Nanobody design against a bacterial helix-turn-helix protein

The target was a bacterial helix-turn-helix domain-containing protein, or possibly one domain of it.

Target sequence: MPTSILTTDDLYDFKLELLRELKKLLQDKAPTAIKKYLKSAEVMEMLQISPGTLQNLRINGTLPYTKIGGIILYEYEEILRILQENKVAS

Its site combined helices and loops. One side ran from E45 to S50 and took in T53, L57 and T62. The other comprised a helix bearing Y76, E77, L80, L83 and Q84, and the tail from N86 to S90.

Starting nanobody: QVQLQESGGGLVQAGGSLRLSCTASGRTLRSISMGWFRQAPGKEREFVATVVPALGITDYADSVKGRFTISRDNAKNTVYLQMNSLKPEDTAVYYCAANYLDGSRPPGLRGYWGQGTQVTVSS

Predicted structure:
Amino acid sequence: MPTSILTTDDLYDFKLELLRELKKLLQDKAPTAIKKYLKSAEVMEMLQISPGTLQNLRINGTLPYTKIGGIILYEYEEILRILQENKVAS
Amino acid sequence: QVQLQESGGGLVQAGGSLRLSCTASGRTLRSISMGWFRQAPGKEREFVATVVPALGITDYADSVKGRFTISRDNAKNTVYLQMNSLKPEDTAVYYCAANYLDGSRPPGLRGYWGQGTQVTVSS
Repeated sequence: MPTSILTTDDLYDFKLELLRELKKLLQDKAPTAIKKYLKSAEVMEMLQISPGTLQNLRINGTLPYTKIGGIILYEYEEILRILQENKVAS
Repeated sequence: QVQLQESGGGLVQAGGSLRLSCTASGRTLRSISMGWFRQAPGKEREFVATVVPALGITDYADSVKGRFTISRDNAKNTVYLQMNSLKPEDTAVYYCAANYLDGSRPPGLRGYWGQGTQVTVSS
């Protein structure tokens, strides 16, 4: 039986096909927990607070946030966890 | 499914005081925030005060700081706005507003508003 010859072009084509299939699988299998992020305006609306108060909550560590390219983002489920964790105290 | 009912509005002279009440009825879902907004004739509704019980914070518009105090009575499911040193520019319809978590997954926000109560401050 003749052996098939594998060329560098065959490896490249395999790589492209593999990447297409991986991309399709990742798109078809959405994460069960979709992380929702809020901007400052959305958090202020959610909590009915001023920008100064939101800034204080960031500085004192009460609300965790992520800063990406000068944009402040808050993870929605993290805010919910904090609100639920503290409900017994109030 | 949640109803907010304001009370305590009325006519008062400048320098006087009023206490507004807002009682929530309906399902026993706990509010994330409860607060007060006001709208004077021909103006947009503006923020006045809020309480966020789970965070132990209150917040106030600059125009009312030091004169207004928001408080909450968990047993009566009621939030109060004590308004002291009232000025004619405080004349407005005052609305109670509250945000609740709904039953979806993940929970979403549901906002509710009261009918409003008139506060009139004469000079």

Residues are numbered sequentially along each chain, without an antibody numbering scheme. All structures and outcomes here were computed, not measured. Each trial changed the nanobody and was compared with the parent sequence, meaning the best design up to that point.

Trial 1 combined A97→S and L101→F in CDR3. A97 had only grazed target Q48, while L101 rested on target L80. The pair was predicted to improve binding and entered the parent sequence. S97 hydrogen-bonded to Q48 and F101 covered both L80 and L83, although nanobody I32 and T50 each gave up a contact. A hydroxyl suits a glutamine partner and an aromatic ring suits a leucine patch, so either change could have helped.

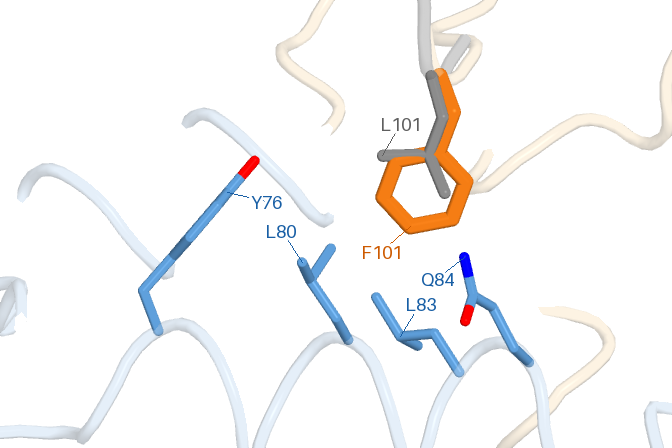
L101→F near target Y76, L80, L83 and Q84, with the old side chain gray, the new one orange and target residues blue. In every panel, a dashed line is a polar contact in that particular model; a bond that most other predictions lack is treated as absent in the text.

Trial 2 made L55→P in CDR2, where the leucine lay against target L83. The modelled interaction became much weaker, and the change was dropped. No reliable bound arrangement emerged. Proline probably removed useful hydrophobic reach and may also have distorted the loop.

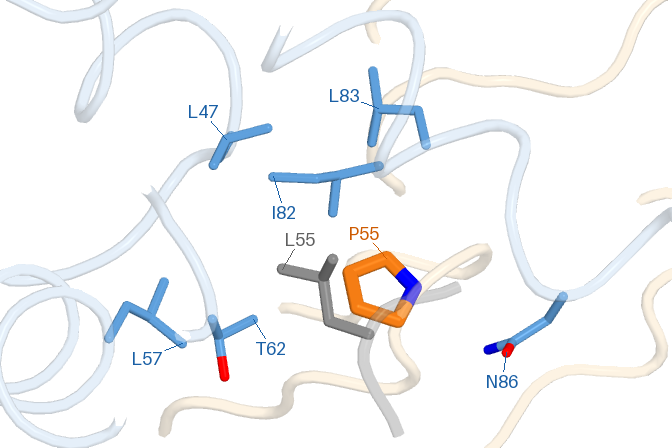
L55→P with target L47, L57, T62 and L83.

Trial 3 tested P53→T at a CDR2 position that just brushed target A89. This was expected to reduce affinity, so proline stayed. Threonine skimmed target V88, and despite gains elsewhere, nanobody S33 lost its hydrogen bond to the target M46 backbone. The proline may have mattered more for loop shape than for direct contact.

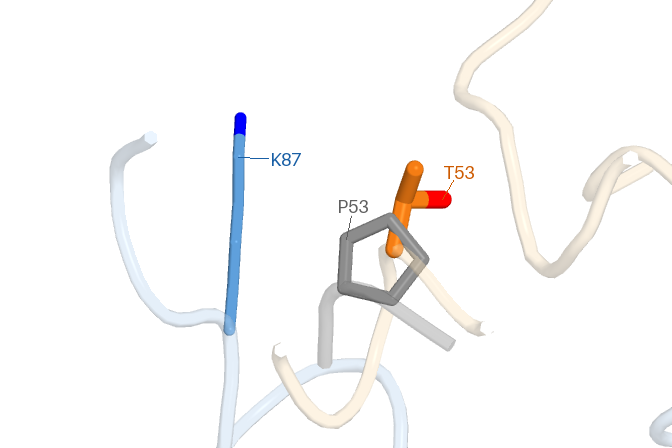
P53→T beside target K87.

In trial 4, R30→S replaced a CDR1 arginine that leaned on target K87, close to its like charge. The change was predicted to impair binding and was rejected. Serine kept the contact and hydrogen-bonded to K87, but the bond from nanobody S33 to target M46 again disappeared. Relieving repulsion apparently did not make up for losing a long polar side chain.

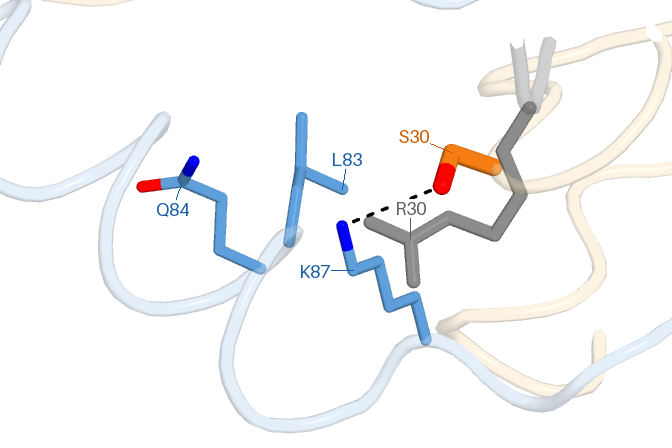
R30→S near target L83, Q84 and K87.

Trial 5 paired D59→T in CDR2 with N99→L in CDR3. D59 had hydrogen-bonded to target S50 and T53, and N99 to the backbone of target E45 and M46. Predicted binding fell sharply, and neither change was kept. The variant could not be placed with confidence. Leucine's side chain cannot hydrogen-bond and threonine lacks aspartate's carboxylate, so either change may have removed a polar anchor.

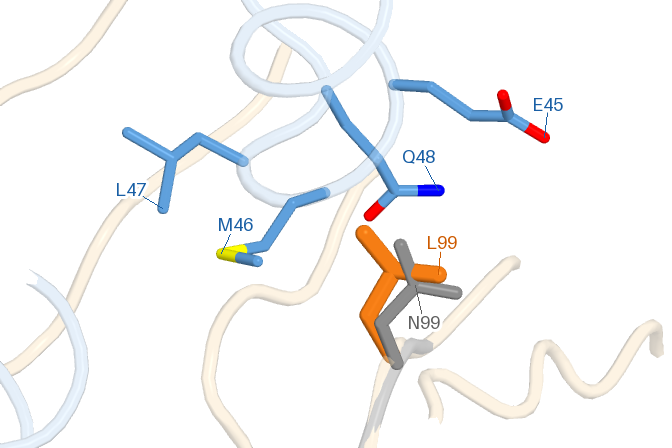
N99→L with target E45, M46, L47 and Q48.

Trial 6 introduced L109→H in CDR3, where leucine touched target M46. The modelled interaction got stronger, and H109 joined S97 and F101 in the parent sequence. Histidine retained M46 and also lay against target Y76, hydrogen-bonding to it through both backbone and side chain, while nanobody P107 lost its own bond to Y76. Nanobody G35 and F37 gained contacts with target Q48, as did L55 with target T62. A polar ring plausibly suited tyrosine by offering packing and hydrogen bonding together.

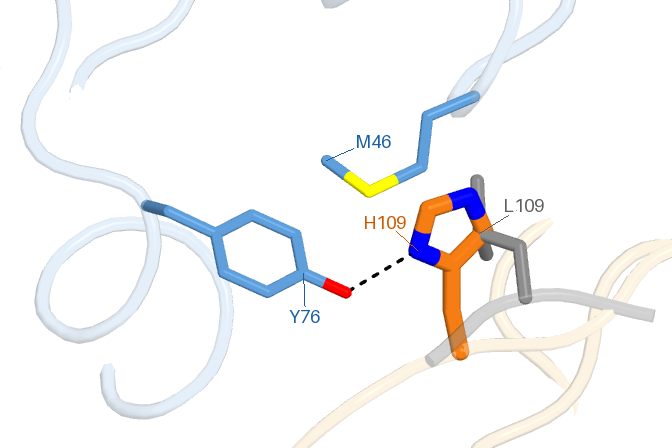
L109→H beside target M46 and Y76.

Trial 7 combined P53→A and F101→Y. P53 had grazed target V88, while F101 covered target L80, L83 and Q84. Together they were expected to reduce affinity greatly, and both were discarded. A53 had no lasting contact, and Y101 bonded to the Q84 backbone but left L83. Nanobody T50 and I57 also lost packing. A looser CDR2 or poorer coverage of the leucine patch could have been responsible.

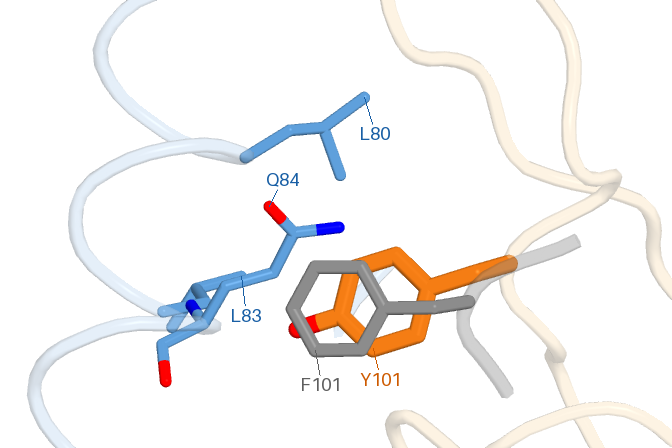
F101→Y against target L80, L83 and Q84.

Trial 8 made P107→L, replacing a CDR3 proline that sat on target L80. The modelled interaction weakened, and the parent sequence stood. The nanobody shifted, with L107 meeting target K35 and E42, while nanobody G35 and F37 let go of target Q48. Proline's rigidity may have helped maintain the earlier fit.

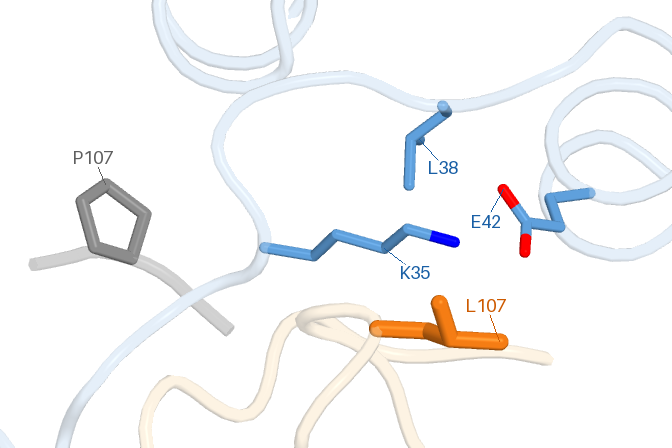
P107→L with target K35, L38 and E42.

Trial 9 joined A54→Q in CDR2 with the reversal H109→L. A54 had touched target L83, and H109 had engaged target M46 and Y76. The pair was predicted to impair binding and was not retained. Q54 still met L83, but L109 held only M46, and the contacts gained at target Q48 and T62 in trial 6 vanished. This pointed toward the loss of histidine, though glutamine may have contributed.

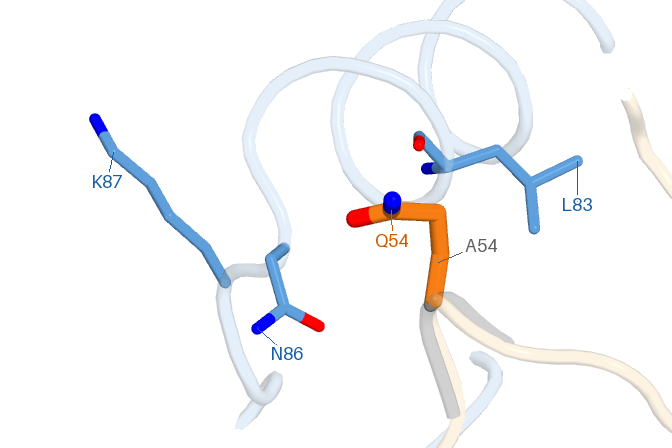
A54→Q near target L83, N86 and K87.

Trial 10 tested R30→Q. In this parent sequence, arginine hydrogen-bonded to the backbone of target L83, Q84 and N86. Expected affinity was essentially unchanged, and arginine stayed. Glutamine kept the L83 bond and rested against target K87. Set beside the serine result, this suggested that reach and hydrogen bonding mattered more than charge.

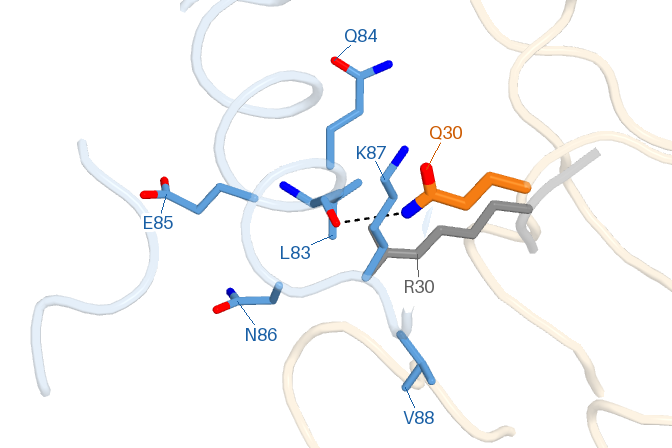
R30→Q alongside target L83 through V88.

In trial 11, S33→D altered a CDR1 serine that nestled against target L47 and Q48, hydrogen-bonding to Q48 and the M46 backbone. The change was predicted to impair binding severely and was dropped. Modelling gave no dependable complex. Aspartate is larger and cannot donate a hydrogen bond as serine does, and its charge would probably sit poorly beside a backbone carbonyl.

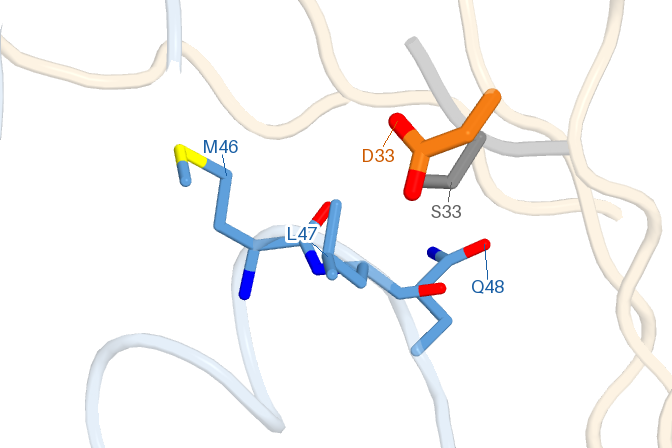
S33→D with target M46, L47 and Q48.

Trial 12 made L55→S, at a leucine that now spanned target L57, T62 and L83. The modelled interaction was far weaker, so leucine remained. As with proline here, the bound position was uncertain. A small polar side chain presumably could not fill this largely hydrophobic space.

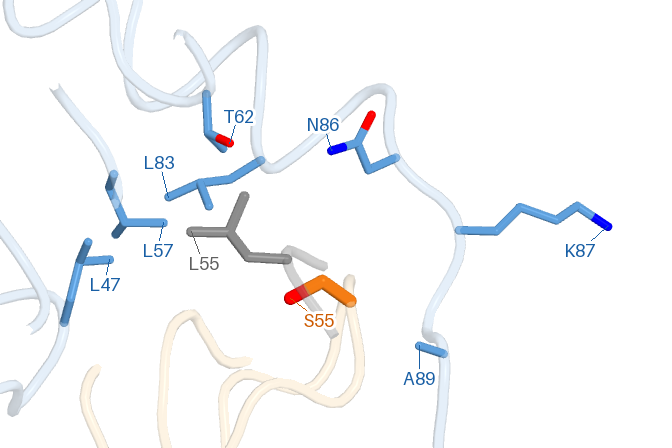
L55→S among target L47, L57, T62 and L83.

Trial 13 coupled R30→K with V51→N in CDR2. R30 had bonded to the target backbone around Q84, whereas V51 had no regular partner on the target. Expected affinity dropped steeply, and both changes were rejected. K30 only brushed target S90, N51 found no stable partner, and nanobody S33 lost its bonds to target M46 and Q48. Lysine may have failed to replace arginine's branched donor group, or asparagine may have disturbed the nanobody's own packing.

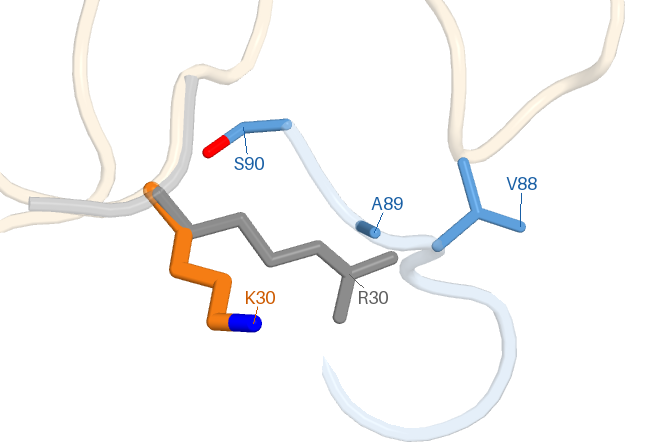
R30→K near target V88, A89 and S90.

Trial 14 combined L55→V and F101→Y. Both old residues had touched target L83, with L55 also on L57 and T62, and F101 on L80 and Q84. A large loss of binding was predicted, and the parent sequence was kept. Valine scarcely reached leucine's partners, while tyrosine held only L80, adding a bond to its backbone. Uncovering L83 from both sides was a plausible cause, though the two effects could not be separated.

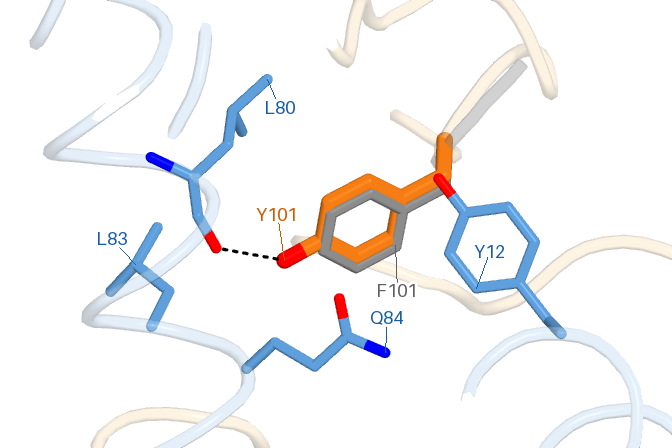
F101→Y with target Y12, L80, L83 and Q84.

Trial 15 brought P106→D and H109→I into CDR3. P106 had lain against target E77, and H109 against target M46 and Y76. The pair was expected to reduce affinity greatly and was set aside. No trustworthy arrangement was found. Aspartate might have been repelled by E77, and isoleucine could not supply histidine's side-chain hydrogen bond.

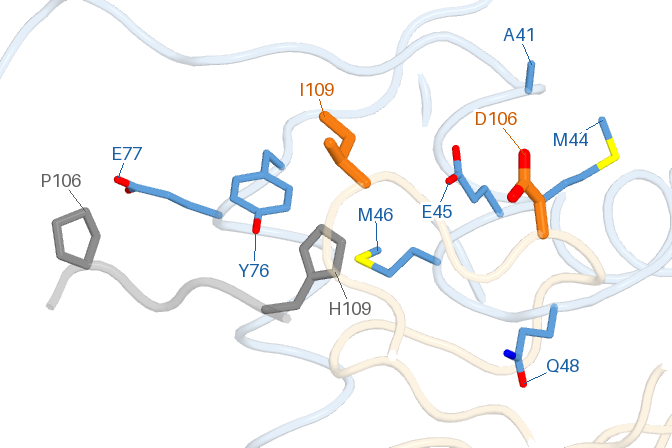
P106→D and H109→I near target E45, M46, Y76 and E77.

Trial 16 changed neighbours in CDR2, P53→Q and A54→T. The proline had skimmed target V88, and the alanine rested on target L83. The modelled interaction became much weaker, and neither was carried forward. Q53 had no persistent contact, while T54 bonded to the L83 backbone and reached target N86 and K87. However, nanobody G35 and F37 lost target Q48, and D59 lost its packing against target T53. The local gains seemed to come at the expense of the wider fit.

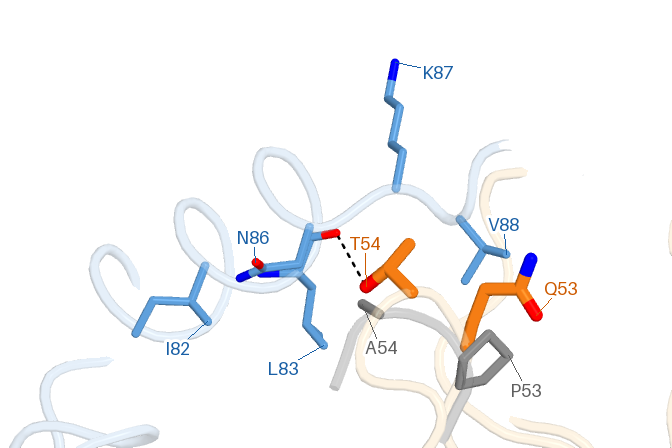
P53→Q and A54→T beside target L83, N86, K87 and V88.

Trial 17 tested V52→Y, where the CDR2 valine met target L47. Predicted binding was strongly impaired, so valine stayed. The variant had no convincing placement on the target. Tyrosine was probably too bulky for the space.

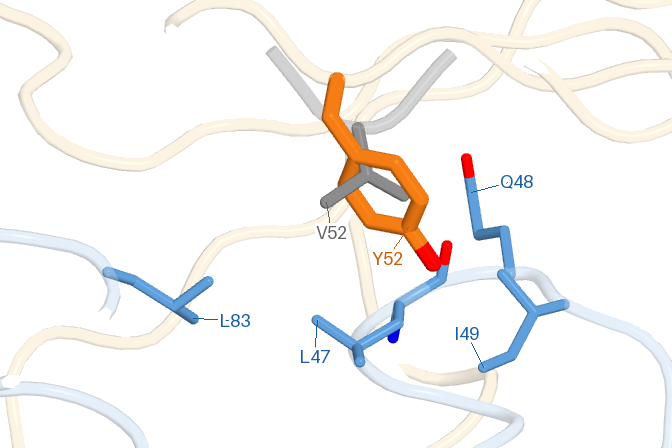
V52→Y with target L47, Q48, I49 and L83.

Trial 18 paired F101→W with P106→R. F101 had covered target L80, L83 and Q84, and P106 had touched target E77. Affinity was expected to fall substantially, and the pair was discarded. W101 lost L83, and R106 bonded through its backbone to target Y76. Nanobody R105 formed a salt bridge with E77, but several contacts at target Q48 and T62 disappeared. Either the larger ring or the loss of proline could have unsettled CDR3.

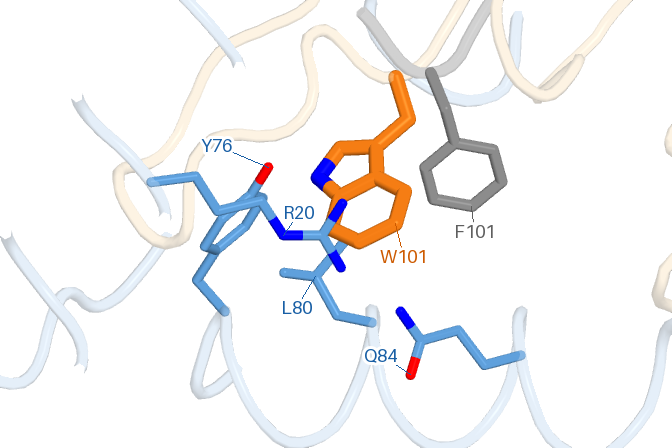
F101→W near target R20, Y76, L80 and Q84.

Trial 19 made P53→L, at the proline lying just within reach of target V88. The modelled interaction got far weaker, and the change was rejected. Leucine touched V88 just as lightly, but nanobody G35, D59 and N99 lost contacts with target Q48, T53 and M46, respectively. These distant losses again suggested a structural role for proline.

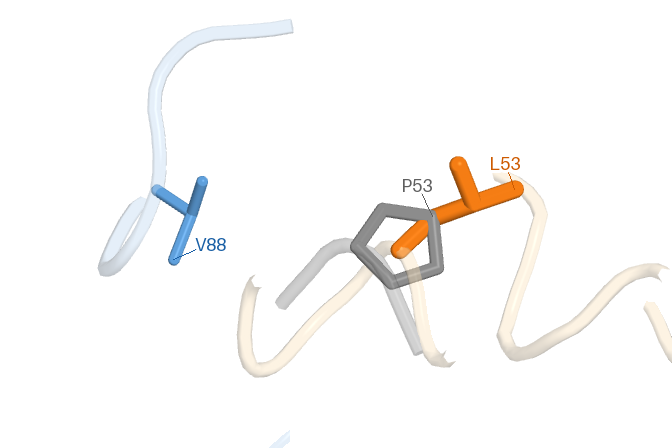
P53→L beside target V88.

The best design overall came from trial 6 and carried A97→S, L101→F and L109→H. It was predicted to bind far better than the starting nanobody, with moderate confidence in the modelled interface.

Final nanobody: QVQLQESGGGLVQAGGSLRLSCTASGRTLRSISMGWFRQAPGKEREFVATVVPALGITDYADSVKGRFTISRDNAKNTVYLQMNSLKPEDTAVYYCSANYFDGSRPPGHRGYWGQGTQVTVSS

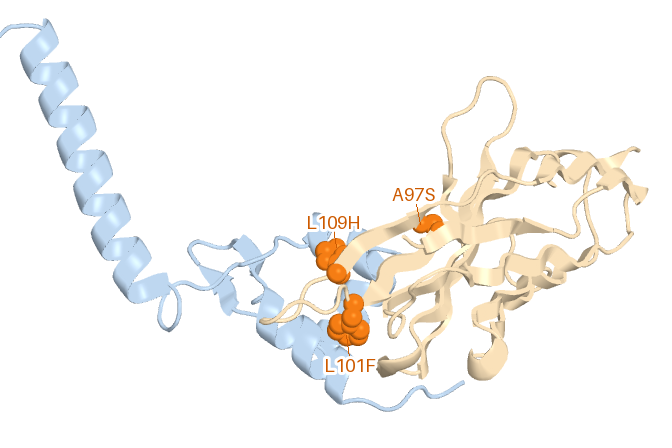
The final complex, with the target pale blue, the nanobody pale orange and the side chains from A97→S, L101→F and L109→H as orange spheres.

Against this target, the predictions favored hydrophobic side chains of fitting size on the leucines: nanobody V52 on target L47, L55 between target L57 and L83, and F101 across target L80 and L83. They also favored compact polar groups along target M46 to T53, supplied by nanobody S33, D59, S97 and N99, although positions 59, 97, 99 and 101 were only changed in pairs. Histidine at nanobody position 109 suited target Y76, and position 30 accepted arginine or glutamine as a donor to the target backbone.

The predictions disfavored aspartate at nanobody position 33, a bulky ring at 52, shorter side chains at 55, and replacing the prolines at 53 and 107. Tyrosine or tryptophan at 101 and replacements at 106 appeared only in unfavorable pairs, so they warrant caution. A new hydrogen bond or salt bridge seldom made up for uncovering target L83 or loosening the contacts around target M46 and Q48.